# Residue replacements in a minibinder against D-ribose pyranase

The target was bacterial D-ribose pyranase: MKKSPLLNIALSQLIASLGHGDSIVIGDAGLPVPPGVPLIDLALTRGVPGFMTTLQTILTEMQVEHHVLADELPLHSPQLAQQIDALGVADKRTLSHADFKRMTHSAKAVIRTGEFTPYANIILVAGVVF

The starting design was a 70-residue minibinder: QQQQQLAALARAYMEAYRRLEQEHEDYLANFERRANDPEFYRRHQQDMRRYYQLRREYYARGGSAAADDQ

A model of the two together, with the target as the first chain:
Amino acid sequence: MKKSPLLNIALSQLIASLGHGDSIVIGDAGLPVPPGVPLIDLALTRGVPGFMTTLQTILTEMQVEHHVLADELPLHSPQLAQQIDALGVADKRTLSHADFKRMTHSAKAVIRTGEFTPYANIILVAGVVF
Amino acid sequence: QQQQQLAALARAYMEAYRRLEQEHEDYLANFERRANDPEFYRRHQQDMRRYYQLRREYYARGGSAAADDQ
Repeated sequence: MKKSPLLNIALSQLIASLGHGDSIVIGDAGLPVPPGVPLIDLALTRGVPGFMTTLQTILTEMQVEHHVLADELPLHSPQLAQQIDALGVADKRTLSHADFKRMTHSAKAVIRTGEFTPYANIILVAGVVF
Repeated sequence: QQQQQLAALARAYMEAYRRLEQEHEDYLANFERRANDPEFYRRHQQDMRRYYQLRREYYARGGSAAADDQ
């Protein structure tokens, strides 16, 4: 029996394929997916799935070296910023939203949520296991 | 001929991508207004579907084989 709450096969396969330093993006419903970057579209309707649920579920299987958030997130969505910080995901880094979007061009995939909260986007950079 | 059509398709889906970027920036800058604007939501959904349709067509016509690895 699986002990992980992650049931989505495409996500499990993506995470299993990640090498050290590879990145994935978990994004809001409107974040553009750069040309050439694979999309895993989870969005069902407004708010479903939420950003935090998606992030927490992925973290049960992914070893993260550091994560990247937009500088604008805590200014516009302070409660979400606080919830992310409470998870204690490895090193936190921040970039302007413009620089954040540039970094998404090298991601292995963008995972689209139904989240409408402004700046609800994160880049997760894979670490080594053990 | 096919190479010209593929290049035109690539340009079209790049333009659709840039439109989505502009819409997302508009949404972030005008969140209170845009989150409650059903016309903005409808237009964005149409533009999203168009972008992914163009992208799917580009790869289906063999645009992914050599050019994607540049």

All structures and effects on binding described here were computed, not measured.

Round 1. Y13S and Y17I were made together in helix 1 of the starting design, which served as the first template. The predicted effect was strongly negative. Binder Tyr13 had rested against target Pro35, while Tyr17 had covered the target loop from Pro32 to Pro35 and both touched and hydrogen-bonded to target His105. With serine and isoleucine in their place, the binder could not be placed reliably on the target. Losing broad aromatic rings from a proline-rich surface was a likely cause, though the share of each replacement was unknown. The template was unchanged.

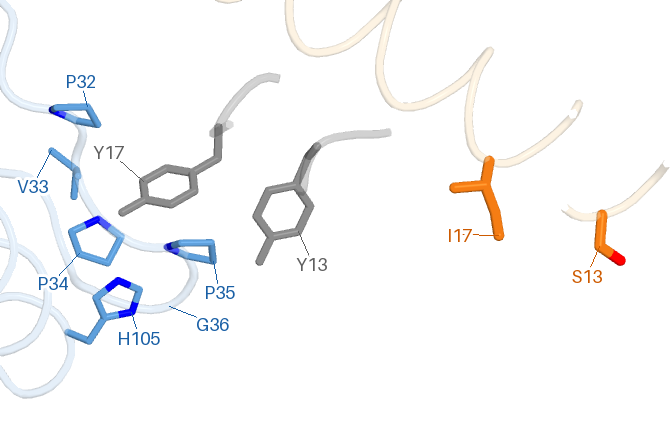
Y13S and Y17I laid onto the template's pose beside target Pro32 to Gly36 and His105, with old side chains in gray, new ones in orange and target residues in blue. The close-ups each come from a single predicted structure, whose polar contacts are dashed; the text follows the consensus of the predictions, so the two can differ.

Round 2. H24R, in helix 1, was predicted to impair binding severely. Binder His24 had formed a hydrogen bond to target Asp28 and fitted against that residue, Gly30, Leu31 and Pro32. An arginine might seem a good partner for an aspartate, but the variant had no dependable bound structure. Its longer side chain probably could not fit where the compact ring had lain, and the template kept His24.

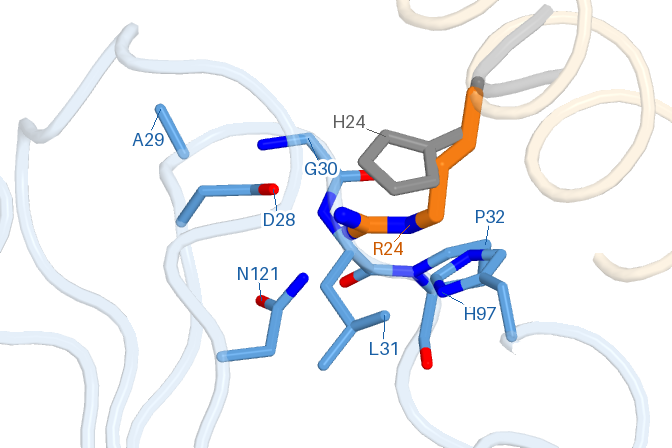
H24R superimposed on the template's pose, with target Asp28 to Pro32, His97 and Asn121.

Round 3. The helix 1 replacement L20D had a large negative predicted effect. Binder Leu20 had made a nonpolar contact with target Pro32, and with aspartate there the binding arrangement became uncertain. A carboxylate is costly to remove from water, and a proline ring offers it nothing in return, which may explain the result. Leucine was retained.

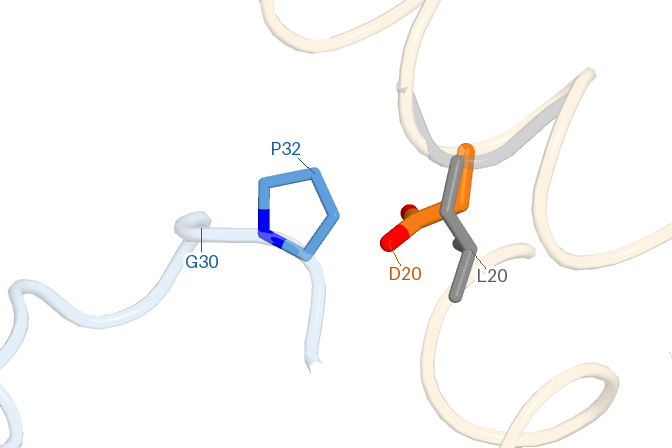
L20D beside target Gly30 and Pro32.

Round 4. F31Y in helix 1 and M48R in helix 2 were introduced together and were predicted to improve binding. Binder Phe31 had touched target Pro118, and Tyr31 kept that contact while also reaching target Phe116. Binder Arg48 lay against target Arg112, as methionine had, although this now brought like charges close together. Elsewhere, binder Leu20 lost its contact with target Pro32. The wider aromatic contact may have helped, and the long arginine may have preserved the packing of methionine, but neither replacement was tested alone. This variant became the template.

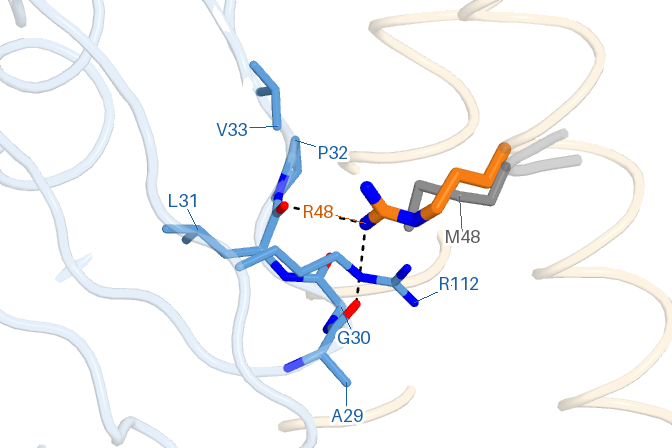
M48R with target Ala29 to Val33 and Arg112.

Round 5. For H24Q in helix 1, the predicted effect was negative. Binder Gln24 still touched target Gly30 and Pro32 and made new hydrogen bonds to target His97 and Lys101. However, the histidine's hydrogen bond to target Asp28 and its contact with Leu31 were gone, as was the salt bridge from binder Glu21 to target Lys101. The new bonds apparently did not repay these losses, which showed why a residue's neighbors also deserve a check after a replacement. His24 stayed in the template.

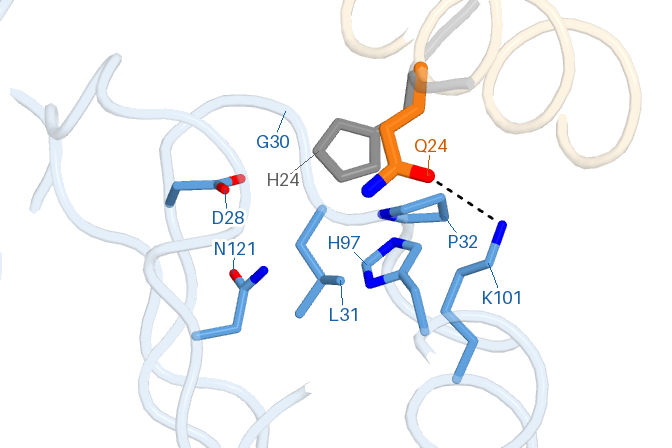
H24Q among target Asp28, Gly30, Leu31, Pro32, His97 and Lys101.

Round 6. A29E, in helix 1, left predicted binding about the same. Neither alanine nor glutamate at binder position 29 made a lasting contact with the target, so the added charge presumably had nothing to act on. The replacement was not carried forward.

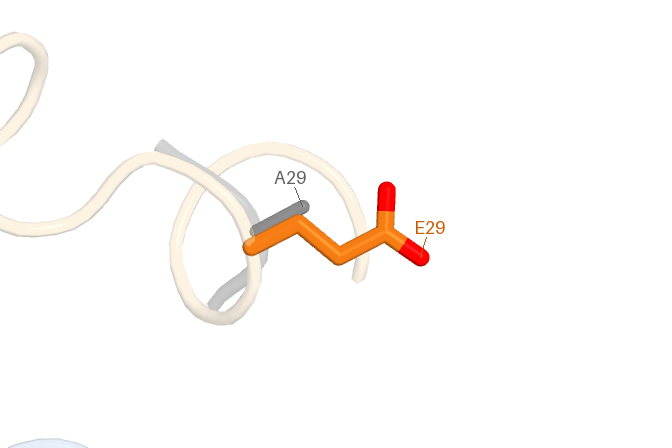
A29E, with no target residue near enough to be drawn.

Round 7. The predicted effect of Y52I, in helix 2, was neutral. Binder Tyr52 had lain against target Val33 and Leu39, whereas isoleucine only grazed Leu39. Giving up this packing at no evident cost suggested that it contributed little, so an aromatic ring at the interface was not necessarily an anchor. The template kept Tyr52.

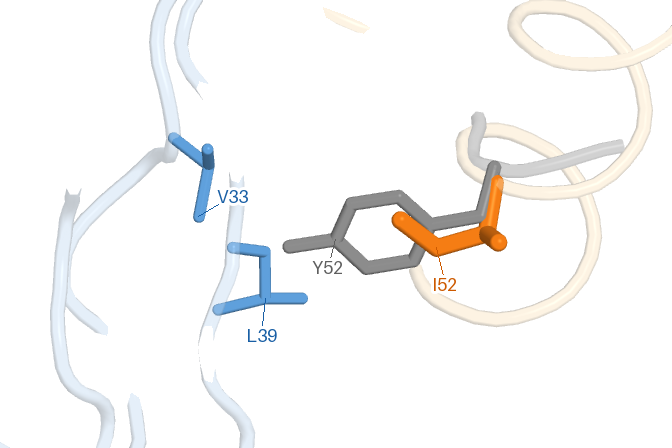
Y52I next to target Val33 and Leu39.

Round 8. D69S, in the loop at the binder's C-terminal end, made no appreciable difference to predicted binding. Binder Asp69 had no persistent partner on the target, and serine found none either. The charge at this position seemed unimportant, and the template stayed as it was.

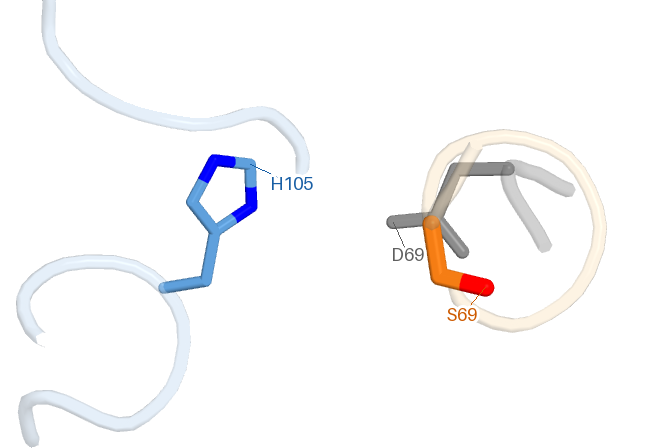
D69S shown with target His105.

Round 9. E21N, in helix 1, was predicted to impair binding greatly. Binder Glu21 had leaned on target Pro32 and formed a salt bridge with target Lys101. Asparagine is both shorter and uncharged, and no well-defined complex emerged with it. Either the lost reach or the lost charge could have been responsible, and the variant was dropped.

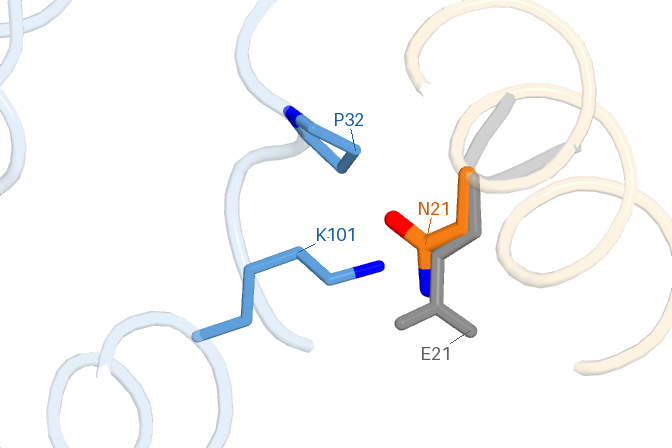
E21N laid onto the template's pose near target Pro32 and Lys101.

Round 10. E21Q followed at the same position, and its predicted effect was strongly negative. Glutamine has nearly the size and shape of glutamate and can form hydrogen bonds, yet the binder again lacked a reliable placement. Taken with round 9, this pointed to the negative charge, and its pairing with target Lys101, as the feature that mattered. Binder Glu21 was retained.

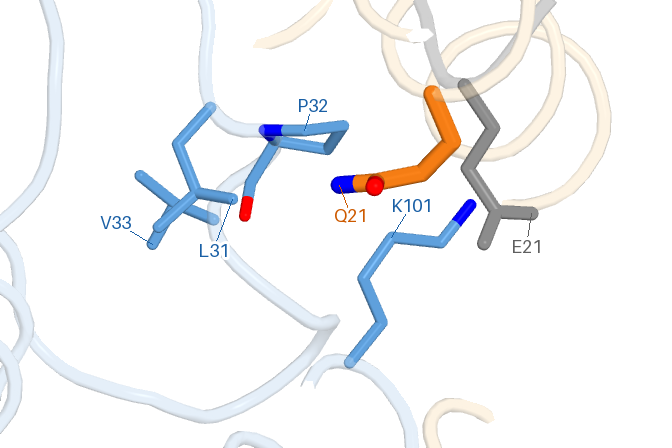
E21Q overlaid on the template's pose, with target Leu31 to Val33 and Lys101.

Round 11. The helix 1 pair H24V and Y27V was predicted to impair binding severely. In the template, binder His24 had hydrogen-bonded to target Asp28, and binder Tyr27 to the backbone of target Phe116. The variant gave no trustworthy bound structure. A valine side chain can make neither bond, and its branched shape is also less suited to a helix. Earlier rounds made the loss of His24 a plausible cause, but the part played by Y27V could not be separated. Neither replacement was kept.

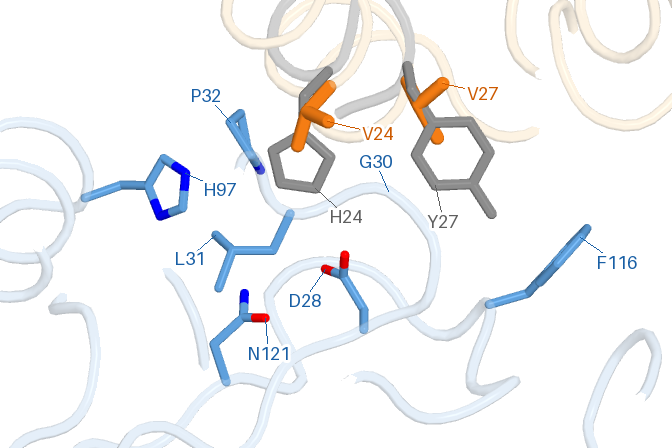
H24V and Y27V laid onto the template's pose, with target Asp28, Gly30 to Pro32 and Phe116.

Round 12. E25R reversed a charge in helix 1, with a large negative predicted effect. Binder Glu25, one helical turn from Glu21, had also formed a salt bridge with target Lys101. With arginine there, the binder's position on the target was unresolved. Attraction to the lysine had probably become repulsion, in keeping with a preference for acidic partners at this site. The template kept Glu25.

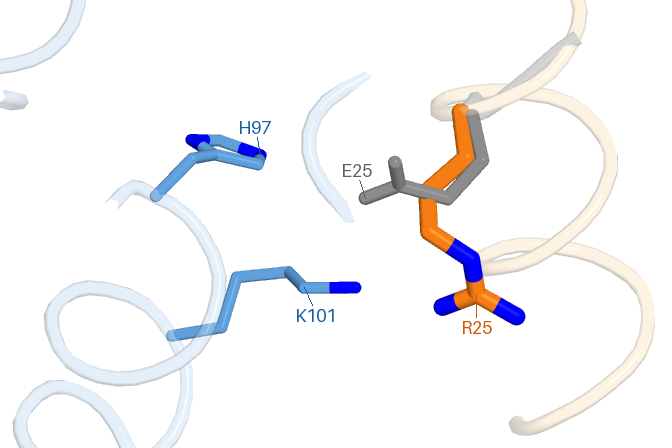
E25R superimposed on the template's pose beside target His97 and Lys101.

Round 13. R55E reversed a charge in helix 2, and the predicted effect was positive. Binder Arg55 had donated a hydrogen bond to the backbone of target Val37, whereas Glu55 only brushed target Gly36. Binder Tyr52 also lost its contact with target Val33. These sparser contacts did not explain the gain. The variant became the template, now carrying F31Y, M48R and R55E.

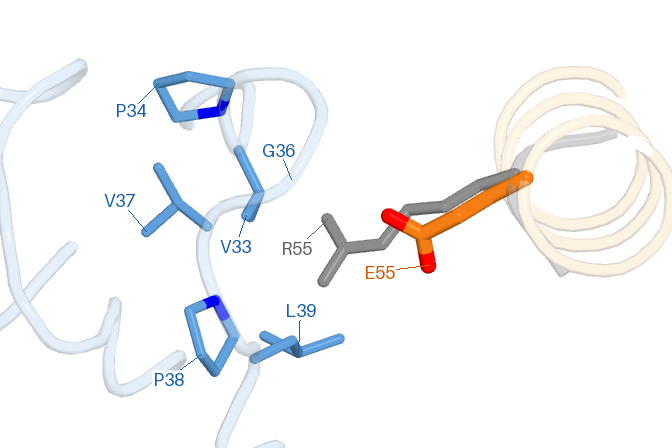
R55E alongside target Val33, Pro34 and Gly36 to Leu39.

Round 14. Y51F and E55R, both in helix 2, were together predicted to impair binding. Binder Tyr51 had hydrogen-bonded to the backbone of target Val33, while phenylalanine, lacking the hydroxyl, hardly reached that residue. Binder Arg55 regained its bond to the backbone of target Val37. Because E55R undid the favorable replacement of round 13, it could have accounted for the decline by itself, and the value of the Tyr51 hydroxyl remained uncertain. The template kept Tyr51 and Glu55.

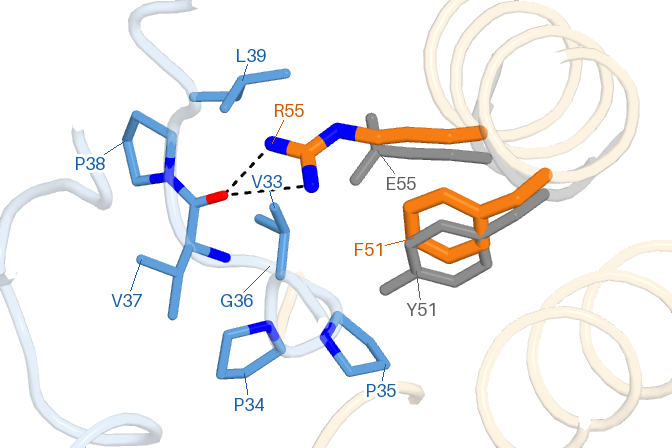
Y51F and E55R beside the target stretch from Val33 to Leu39.

Round 15. A29E was tried again, this time on the template containing Glu55, and the predicted effect was neutral. As in round 6, neither side chain at this helix 1 position engaged the target in a sustained way. Alanine remained.

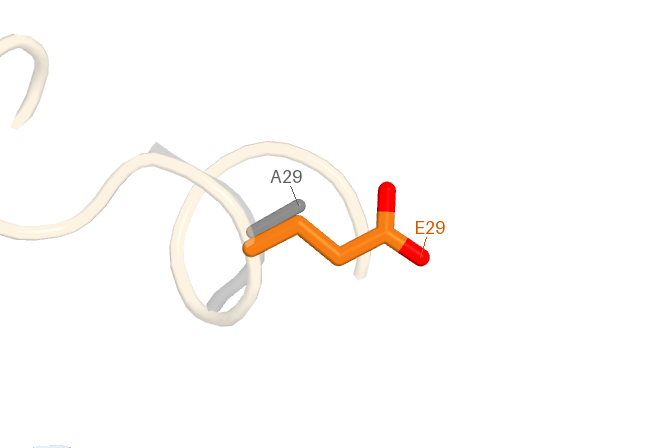
A29E on the binder, with no target residue within drawing distance.

Round 16. With A67V, in the binder's C-terminal loop, predicted binding was essentially unchanged. Binder Ala67 had no stable contact with the target, while the larger valine reached target Pro35. A small nonpolar contact made from a possibly mobile tail may have been worth too little to matter. The replacement was not adopted.

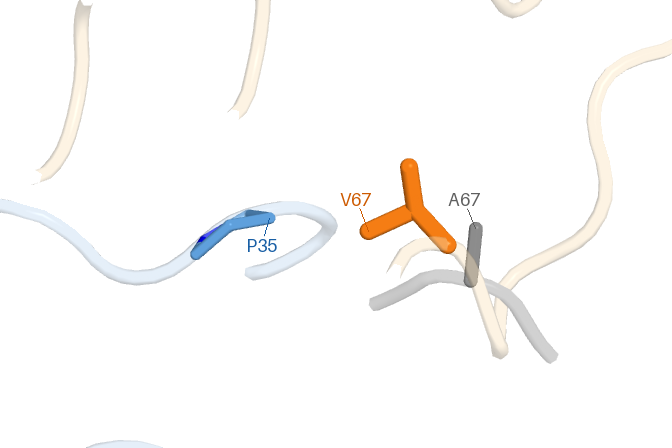
A67V next to target Pro35.

Round 17. N36D, at the end of helix 1, was predicted neither to improve nor to impair binding appreciably. Binder Asn36 had only skimmed target Arg46, and aspartate formed a salt bridge with it. Ion pairs exposed to water often yield little net energy, which may have been the case here. The template was left unchanged.

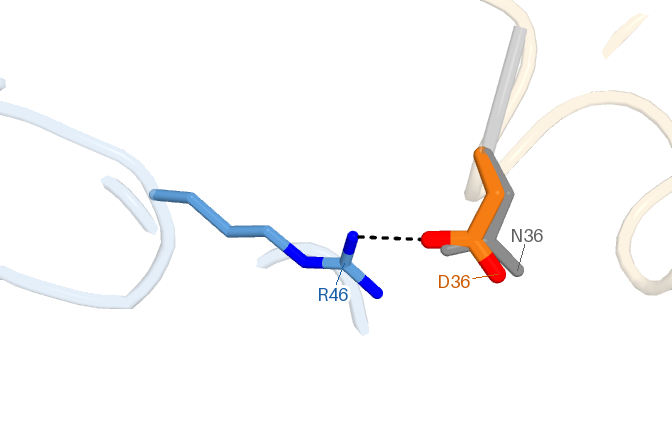
N36D next to target Arg46.

The best design overall was the template established in round 13, which carried F31Y, M48R and R55E and was predicted to bind far better than the starting design. Its sequence was: QQQQQLAALARAYMEAYRRLEQEHEDYLANYERRANDPEFYRRHQQDRRRYYQLEREYYARGGSAAADDQ

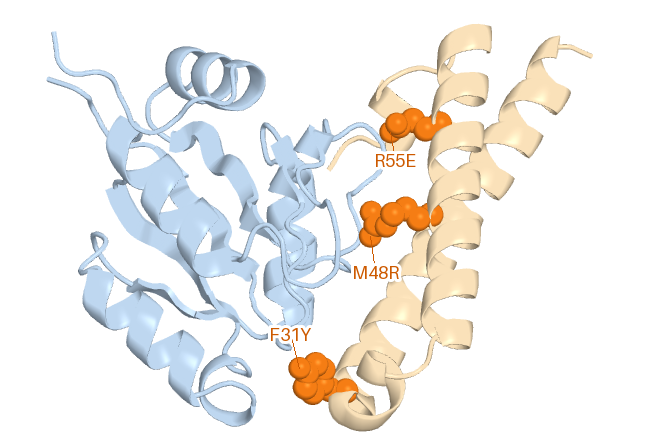
The whole final complex, with the target in pale blue, the binder in pale orange and the side chains that differ from the start as orange spheres.

The final interface was modelled with confidence, and some of its details differed from those seen in earlier rounds. Binder Arg48 hydrogen-bonded to the backbone of target Ala29, Gly30 and Leu31, which may have offset its closeness to target Arg112. Binder Tyr31 touched target Pro118 but no longer Phe116, so the extra contact of round 4 was a doubtful explanation for that gain. Binder Tyr13 and Tyr59 also engaged target Gly36, and binder Asp68 lay against target Pro35.

Taken together, the predictions favored a binder whose first helix covered the target loop from Asp28 to Pro35 and offered acidic side chains to target Lys101. The clearest preferences were histidine at binder position 24, facing target Asp28, and glutamate at positions 21 and 25. The aromatic pair Tyr13 and Tyr17 was favored over the target's prolines, as was nonpolar leucine over aspartate at position 20. Binder Tyr27, Leu28, Tyr31 and Tyr41 covered the target loop from Phe116 to Tyr119, although none was tested alone. The predicted gains came from Tyr31 and Arg48 as a pair, and from glutamate in place of arginine at position 55, while positions 29, 36, 52, 67 and 69 were indifferent to the replacements tried. The predictions argued against shrinking Tyr13 and Tyr17 together, placing an acid at position 20, exchanging His24 for arginine or glutamine, and removing or reversing the negative charges that faced target Lys101.